# Side chains at a minibinder interface with a mobilization protein

The target is a mobilization protein from Escherichia coli.

Target sequence: MKNKRSGSEKRQRNLFIGVRVCSQDLRVIRRKAARENMSVPSWLRESAVNFNLFTWVSPVYHEKLKALGVRQKELFMAGQRPGDPEYSQCLRDIISLTEEIKNHLDKKQRWRERLIVEGLLRQPGE

Starting binder sequence: MEEKKEEIKEYLKQLPEEYRPLFYAIKKRLIKKGTKPETLYTILLIVAKHMVGYYKDFKKALNQ

Folding the sequences together gives this model.
Amino acid sequence: MKNKRSGSEKRQRNLFIGVRVCSQDLRVIRRKAARENMSVPSWLRESAVNFNLFTWVSPVYHEKLKALGVRQKELFMAGQRPGDPEYSQCLRDIISLTEEIKNHLDKKQRWRERLIVEGLLRQPGE
Amino acid sequence: MEEKKEEIKEYLKQLPEEYRPLFYAIKKRLIKKGTKPETLYTILLIVAKHMVGYYKDFKKALNQ
């Protein structure tokens, strides 16, 4: 019966990683974990383990999208619609930004493909 | 990818009529540019989420 207790007492997750956070970041992390009905440690672990660097879009692009969305809303509330020069330009800027994000992600995908060819990364499903 | 497609569908149900043409213009443009599916649905999900955020803020402002 020694082996049964020995095996059940050794945790699969027996290593520790510490992360310092500010109070604002802690509130965001807690909110995100609660949204998924997860503990903070579980949410952090799953987020990091399942993070896909090659499809991750940095906060800079999200901030740009938000700024354009805010401008689109402001122009719409001022009565502008498709066909008005400023509103139409805002829509074109949003489309152009999505193309910028595409180009960024395409570069990451080419980098991923090089790592697979070089044997430094496994193909999905291998 | 199927998960992203389903999530996008749920966000599209929340989009008001005036935002749908922009979403489909973005999708059409990215497809024309030969965007691979993984990249395409990553971008479309991001866009859908931002558009739904605009709609919720817009509707709230109209009710005030």

All structures and binding effects described here are computed predictions, not measurements.

## The binder's third helix

The first variant, Ile46Tyr/His50Asn, scores far below the starting design, which remains the baseline. Binder Ile46 lies against target Val57 and His62; tyrosine keeps these neighbours, reaches Tyr61 and Ile101, and hydrogen-bonds to the target backbone. Asn50 preserves the histidine's hydrogen bond to target His62 and its packing with Leu65, while binder Ile43 loses target Thr98. The bulky tyrosine may shift the helix, or asparagine may fill its site poorly, but the effects cannot be separated.

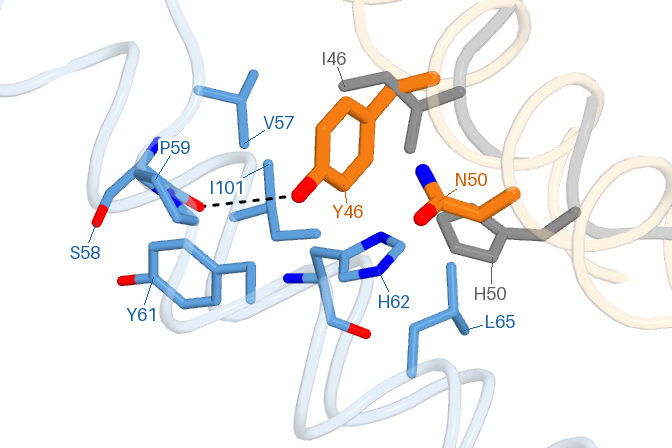
Ile46Tyr/His50Asn, with old side chains in gray, new ones in orange, and target residues including Val57, Tyr61, His62 and Leu65 in blue. In every panel, a dashed line is a polar contact in that particular model; the discussion ignores those that don't recur across predictions.

With Thr39Ile, predicted affinity increases, and this variant becomes the baseline. Both side chains rest against target Leu105. Isoleucine keeps threonine's branched shape but is wholly nonpolar, which probably makes it a better partner for leucine.

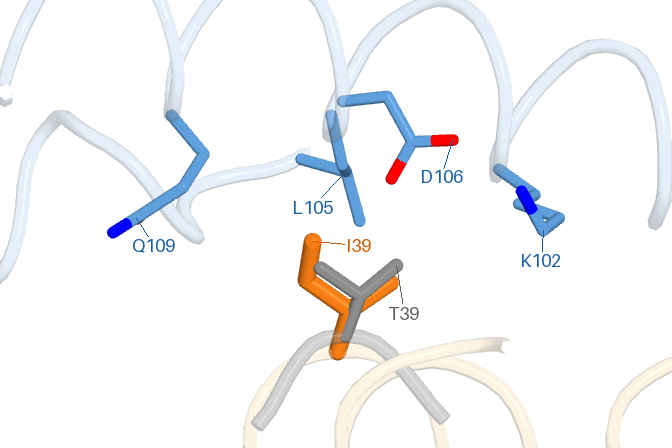
Thr39Ile beside target Lys102, Leu105, Asp106 and Gln109.

## Across the second and third helices

Lys33Asn/His50Lys is predicted to be strongly deleterious. In the baseline, binder Lys33 lies along target Glu99 and Lys102, and binder His50 engages target His62 and Leu65. The variant cannot be placed reliably on the target, so its contacts are unknown. A flexible, charged lysine may be a poor substitute for the histidine ring, though either mutation could be responsible.

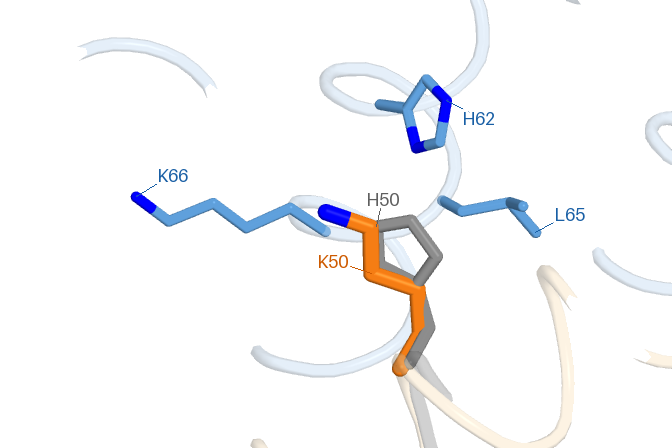
His50Lys with target His62, Leu65 and Lys66.

Ile26Ser makes the modelled interaction much weaker. Isoleucine, on the binder's second helix, sits against target Thr98, whereas serine only grazes Thr98 and Ile95. Binder Lys33 also loses target Glu99. The small polar side chain probably leaves a gap where hydrocarbon covered the target helix.

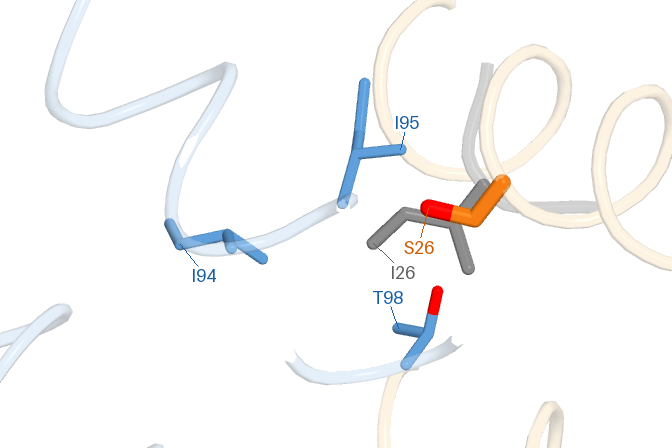
Ile26Ser facing target Ile94, Ile95 and Thr98.

Ile39Val/Phe58Leu is predicted to be neutral and is not carried forward. Valine retains target Leu105 and adds Gln109. Near the binder's C-terminus, Phe58 spans target Lys73, Glu74 and Met77, while leucine reaches only Lys73. The ring's broader coverage seems dispensable, at least alongside Val39.

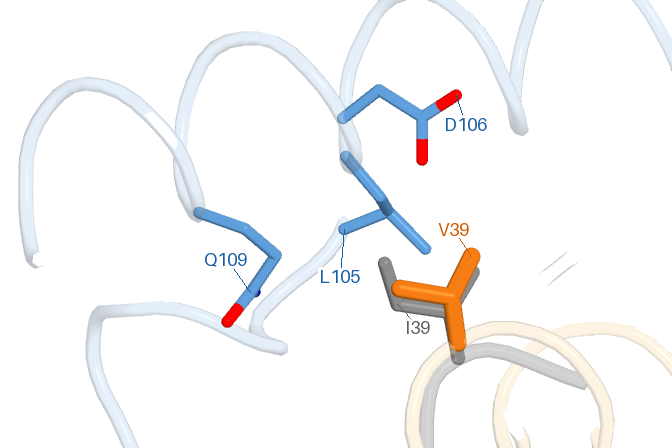
Ile39Val near target Leu105, Asp106 and Gln109.

For Leu22Ser/Ile39Thr, predicted affinity decreases sharply. Binder Leu22 nestles among target Leu91, Ile94 and Ile95, but serine merely brushes Leu91 and Gln72. Thr39 still meets target Leu105 and also touches Lys102, yet it undoes the earlier favorable mutation. Uncovering the hydrophobic patch probably adds to that cost.

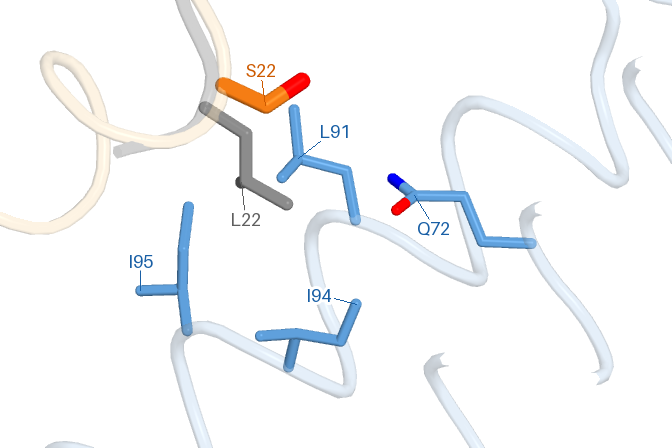
Leu22Ser with target Gln72, Leu91, Ile94 and Ile95.

Glu38Ser/His50Lys scores far below the baseline. Binder Glu38 forms a salt bridge with target Arg112, hydrogen-bonds to Asn52 and touches Thr55; serine lacks both its charge and its reach. Again no dependable binding arrangement emerges. His50Lys is common to both such cases, which casts suspicion on lysine beside target His62 without isolating its effect.

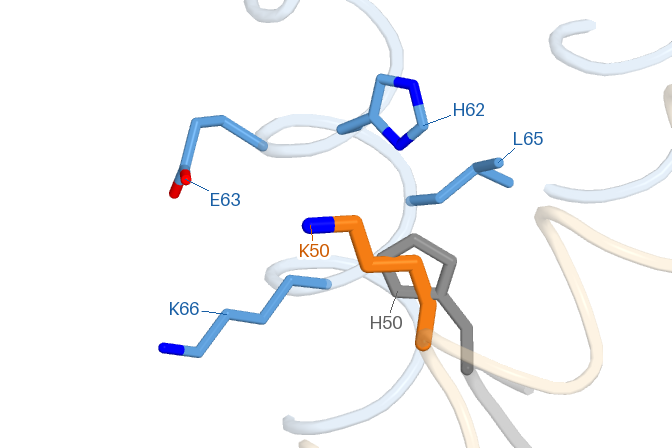
His50Lys among target His62, Glu63, Leu65 and Lys66.

## Around target Glu99

Lys33Trp greatly decreases predicted affinity. Tryptophan touches target Glu99 and Lys102 just as lysine does, but binder Arg29 stops packing against Glu99. A large, rigid ring may disturb this charged region, and the mutation also removes a positive charge near the target's carboxylate.

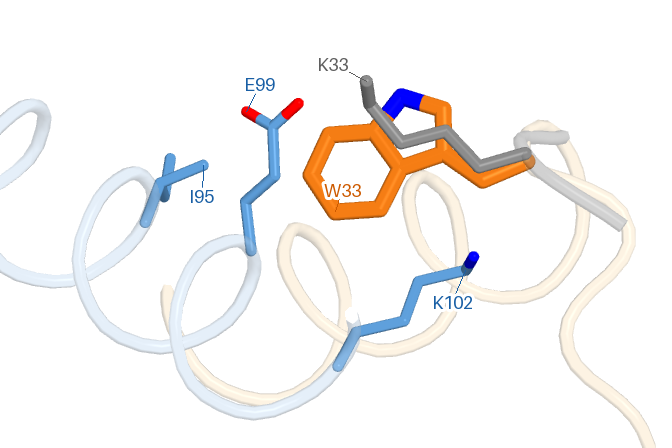
Lys33Trp alongside target Ile95, Glu99 and Lys102.

Arg29Lys scores level with the baseline, so arginine stays. Either residue lies against target Ile95 and Glu99 and forms a salt bridge with the latter. A long, positively charged side chain appears sufficient here.

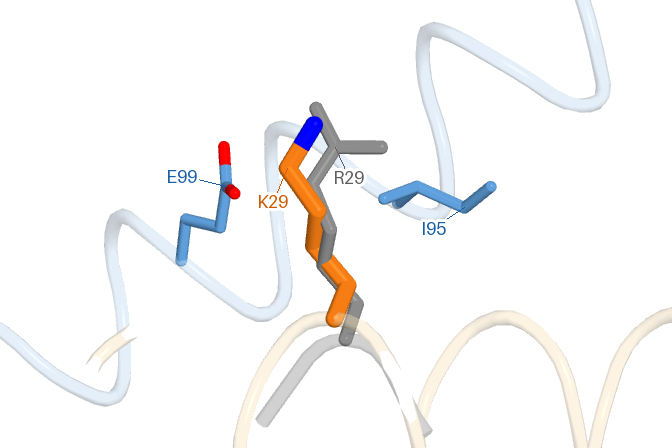
Arg29Lys opposite target Ile95 and Glu99.

## The third helix and its preceding loop

Ile39Val alone leaves predicted affinity essentially unchanged, and the baseline keeps isoleucine. Valine holds target Leu105 and picks up Gln109, while binder Thr42 gains contact with that same leucine. Valine is close to threonine in size, so isoleucine's advantage over threonine probably comes from nonpolar character more than length.

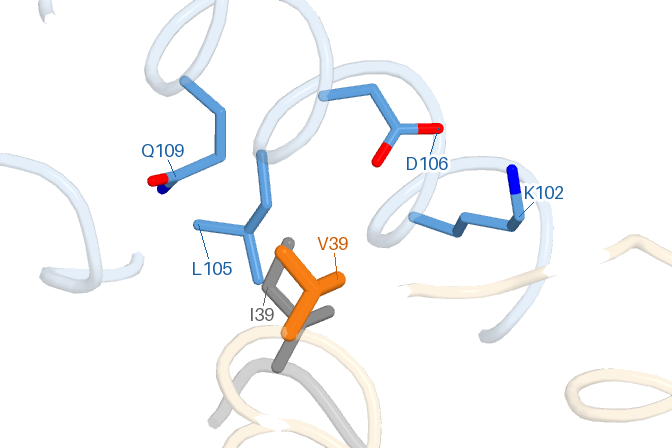
Ile39Val with target Lys102, Leu105, Asp106 and Gln109.

Tyr54Ile is predicted to be neutral and is not adopted. The tyrosine hydrogen-bonds to the backbone of target Leu65 and Lys66 and lies over Gly69. Isoleucine gives up those bonds and contacts target Gly69, Val70 and Lys73, so new packing may offset the lost polar interactions.

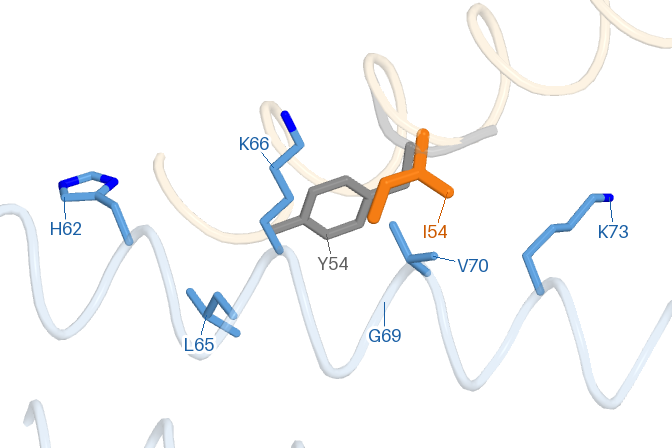
Tyr54Ile near target Leu65, Lys66, Gly69, Val70 and Lys73.

With Lys36Gln, the modelled interaction is about as strong as before, and the baseline stands. This binder loop residue trades a salt bridge to target Glu113 for a glancing contact with Gln109. The ion pair seems to contribute little, as is common where water competes for charges.

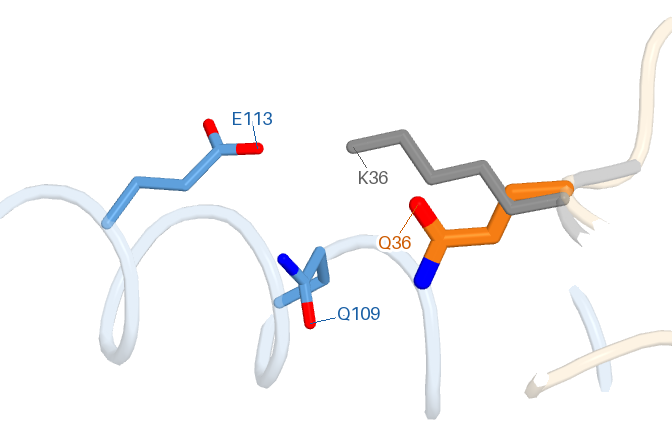
Lys36Gln beside target Gln109 and Glu113.

## Along the second helix

Pro21Asn/Lys32Glu is predicted to be beneficial, and both mutations enter the baseline. Neither position has a persistent target contact before or after. Elsewhere, binder Glu18 gains a hydrogen bond and packing with target Tyr87, and binder Leu30 reaches target Glu99, while binder Tyr19 and Lys33 lose target Gln72 and Glu99, respectively. Removing a helical proline or reversing a charge might adjust how the helix sits, but direct contacts do not explain the gain, and neither mutation can be credited alone.

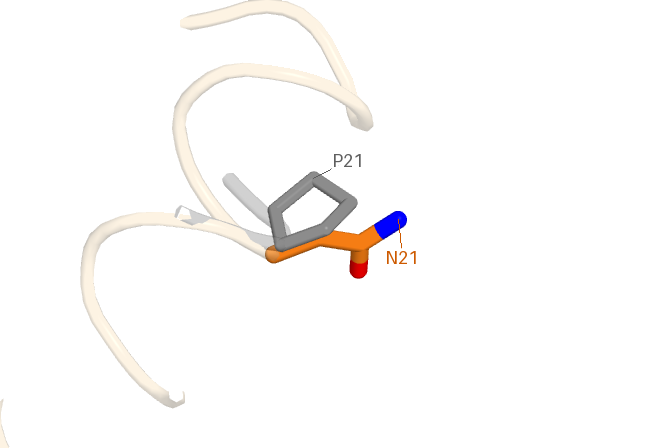
Pro21Asn, with no target residue near enough to be drawn.

Leu22Asn scores below this new baseline. Asparagine stays against target Leu91 but loses Ile94 and Ile95, and some packing elsewhere goes too. Since asparagine is roughly leucine's size, the result suggests that this patch needs a nonpolar partner, consistent with the serine variant.

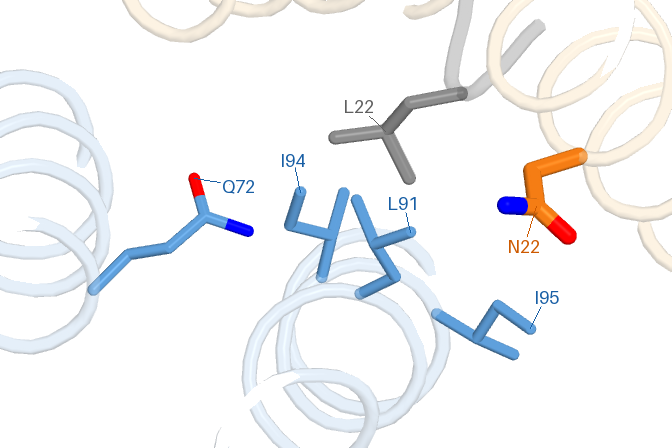
Leu22Asn facing target Gln72, Leu91, Ile94 and Ile95.

## Target Leu105, Met77 and Gly69

Ile39Phe weakens the modelled interaction. The ring keeps target Leu105 and extends to Thr55 and Gln109, so touching more of the target does not ensure a better fit. Taken with threonine and valine, this suggests a site suited to compact, nonpolar side chains.

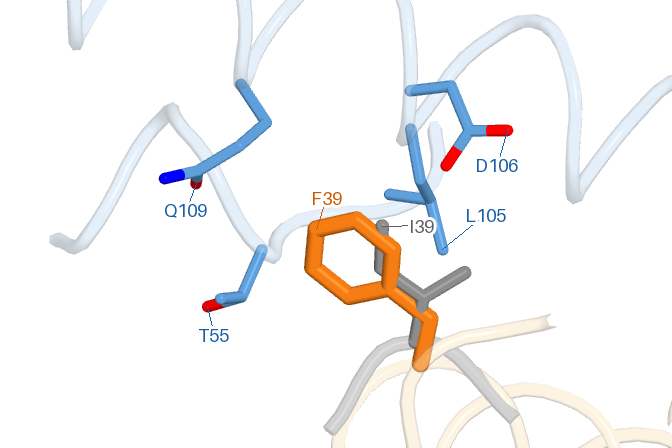
Ile39Phe among target Thr55, Leu105, Asp106 and Gln109.

Ala61Ile has no appreciable effect on predicted affinity, and alanine is retained. Both residues touch target Met77 from the end of the binder's third helix. The added bulk finds no new partner, which may explain the indifference.

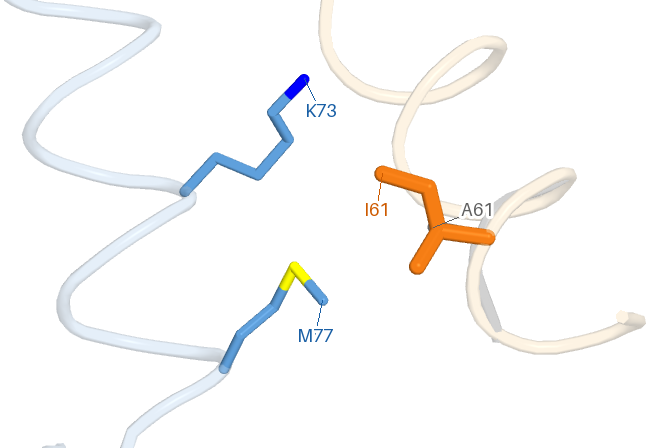
Ala61Ile next to target Lys73 and Met77.

Tyr54Trp increases predicted affinity and joins the baseline. Like tyrosine, tryptophan covers target Gly69 and hydrogen-bonds to the backbone of Leu65, but it exchanges packing with Lys66 for Leu65 and Ile94. Glycine leaves room on a helix surface, and the larger ring plausibly uses it to bridge two target helices. The gain comes even though binder Leu22 loses target Leu91 and binder Ile43 loses target Thr98.

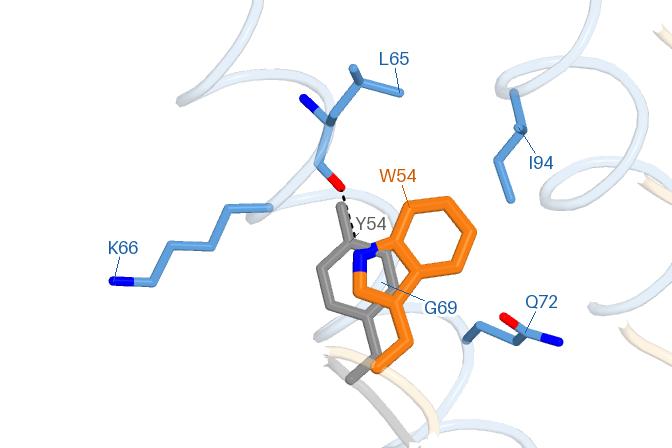
Tyr54Trp with target Leu65, Lys66, Gly69, Gln72 and Ile94.

## Near target Tyr87

Glu18Lys scores about the same as the baseline and is not kept. Glutamate hydrogen-bonds to target Tyr87, whereas lysine only skims Tyr87 and Phe76. Neither that bond nor the sign of the charge appears to matter much here.

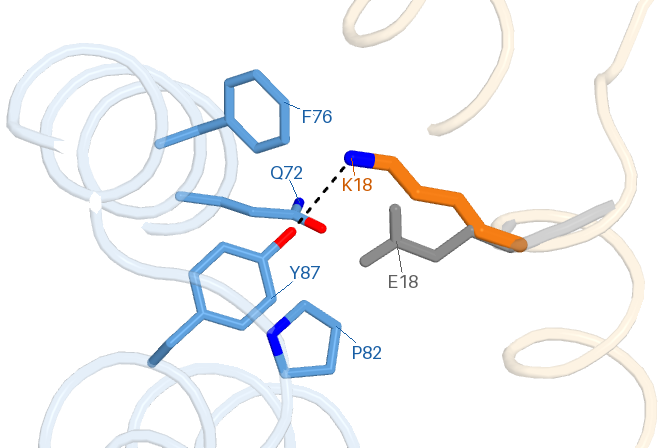
Glu18Lys near target Gln72, Phe76, Pro82 and Tyr87.

## The whole interface

The best design in the series carries Pro21Asn/Lys32Glu/Thr39Ile/Tyr54Trp, and its predicted affinity is far above that of the starting binder.

Final sequence: MEEKKEEIKEYLKQLPEEYRNLFYAIKKRLIEKGTKPEILYTILLIVAKHMVGWYKDFKKALNQ

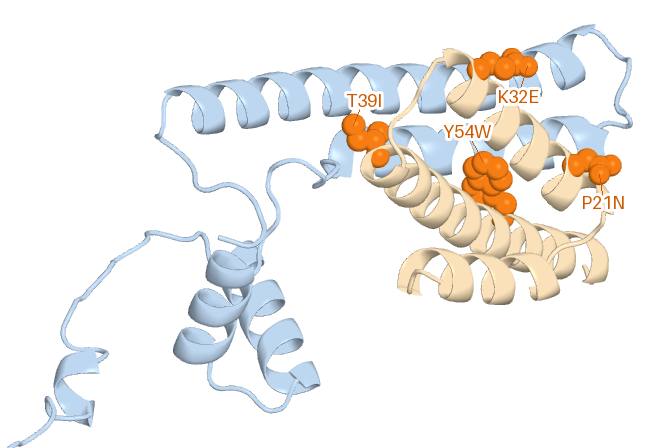
The final complex, with the target in pale blue, the binder in pale orange, and side chains that differ from the start as orange spheres.

The predictions favor a binder that lays fitted, nonpolar side chains along the target helix running from Leu91 to Leu105. That means leucine at binder position 22, isoleucine at 26, and isoleucine or valine at 39. At binder position 54 they favor tryptophan, which lies over target Gly69 and combines a backbone hydrogen bond with hydrophobic packing.

Around these positions, they support a positive arginine or lysine at 29 facing target Glu99, and keeping binder Lys33. Binder Ile46 and His50 are best retained beside target His62, although the evidence comes only from double mutations. Binder Asn21 and Glu32 are likewise favored only as a pair, while positions 18, 36, 58 and 61 tolerate the substitutions tried.

The changes to avoid, according to the predictions, are polar residues at binder positions 22, 26 and 39, bulky rings at 33 and 39, and probably lysine at 50.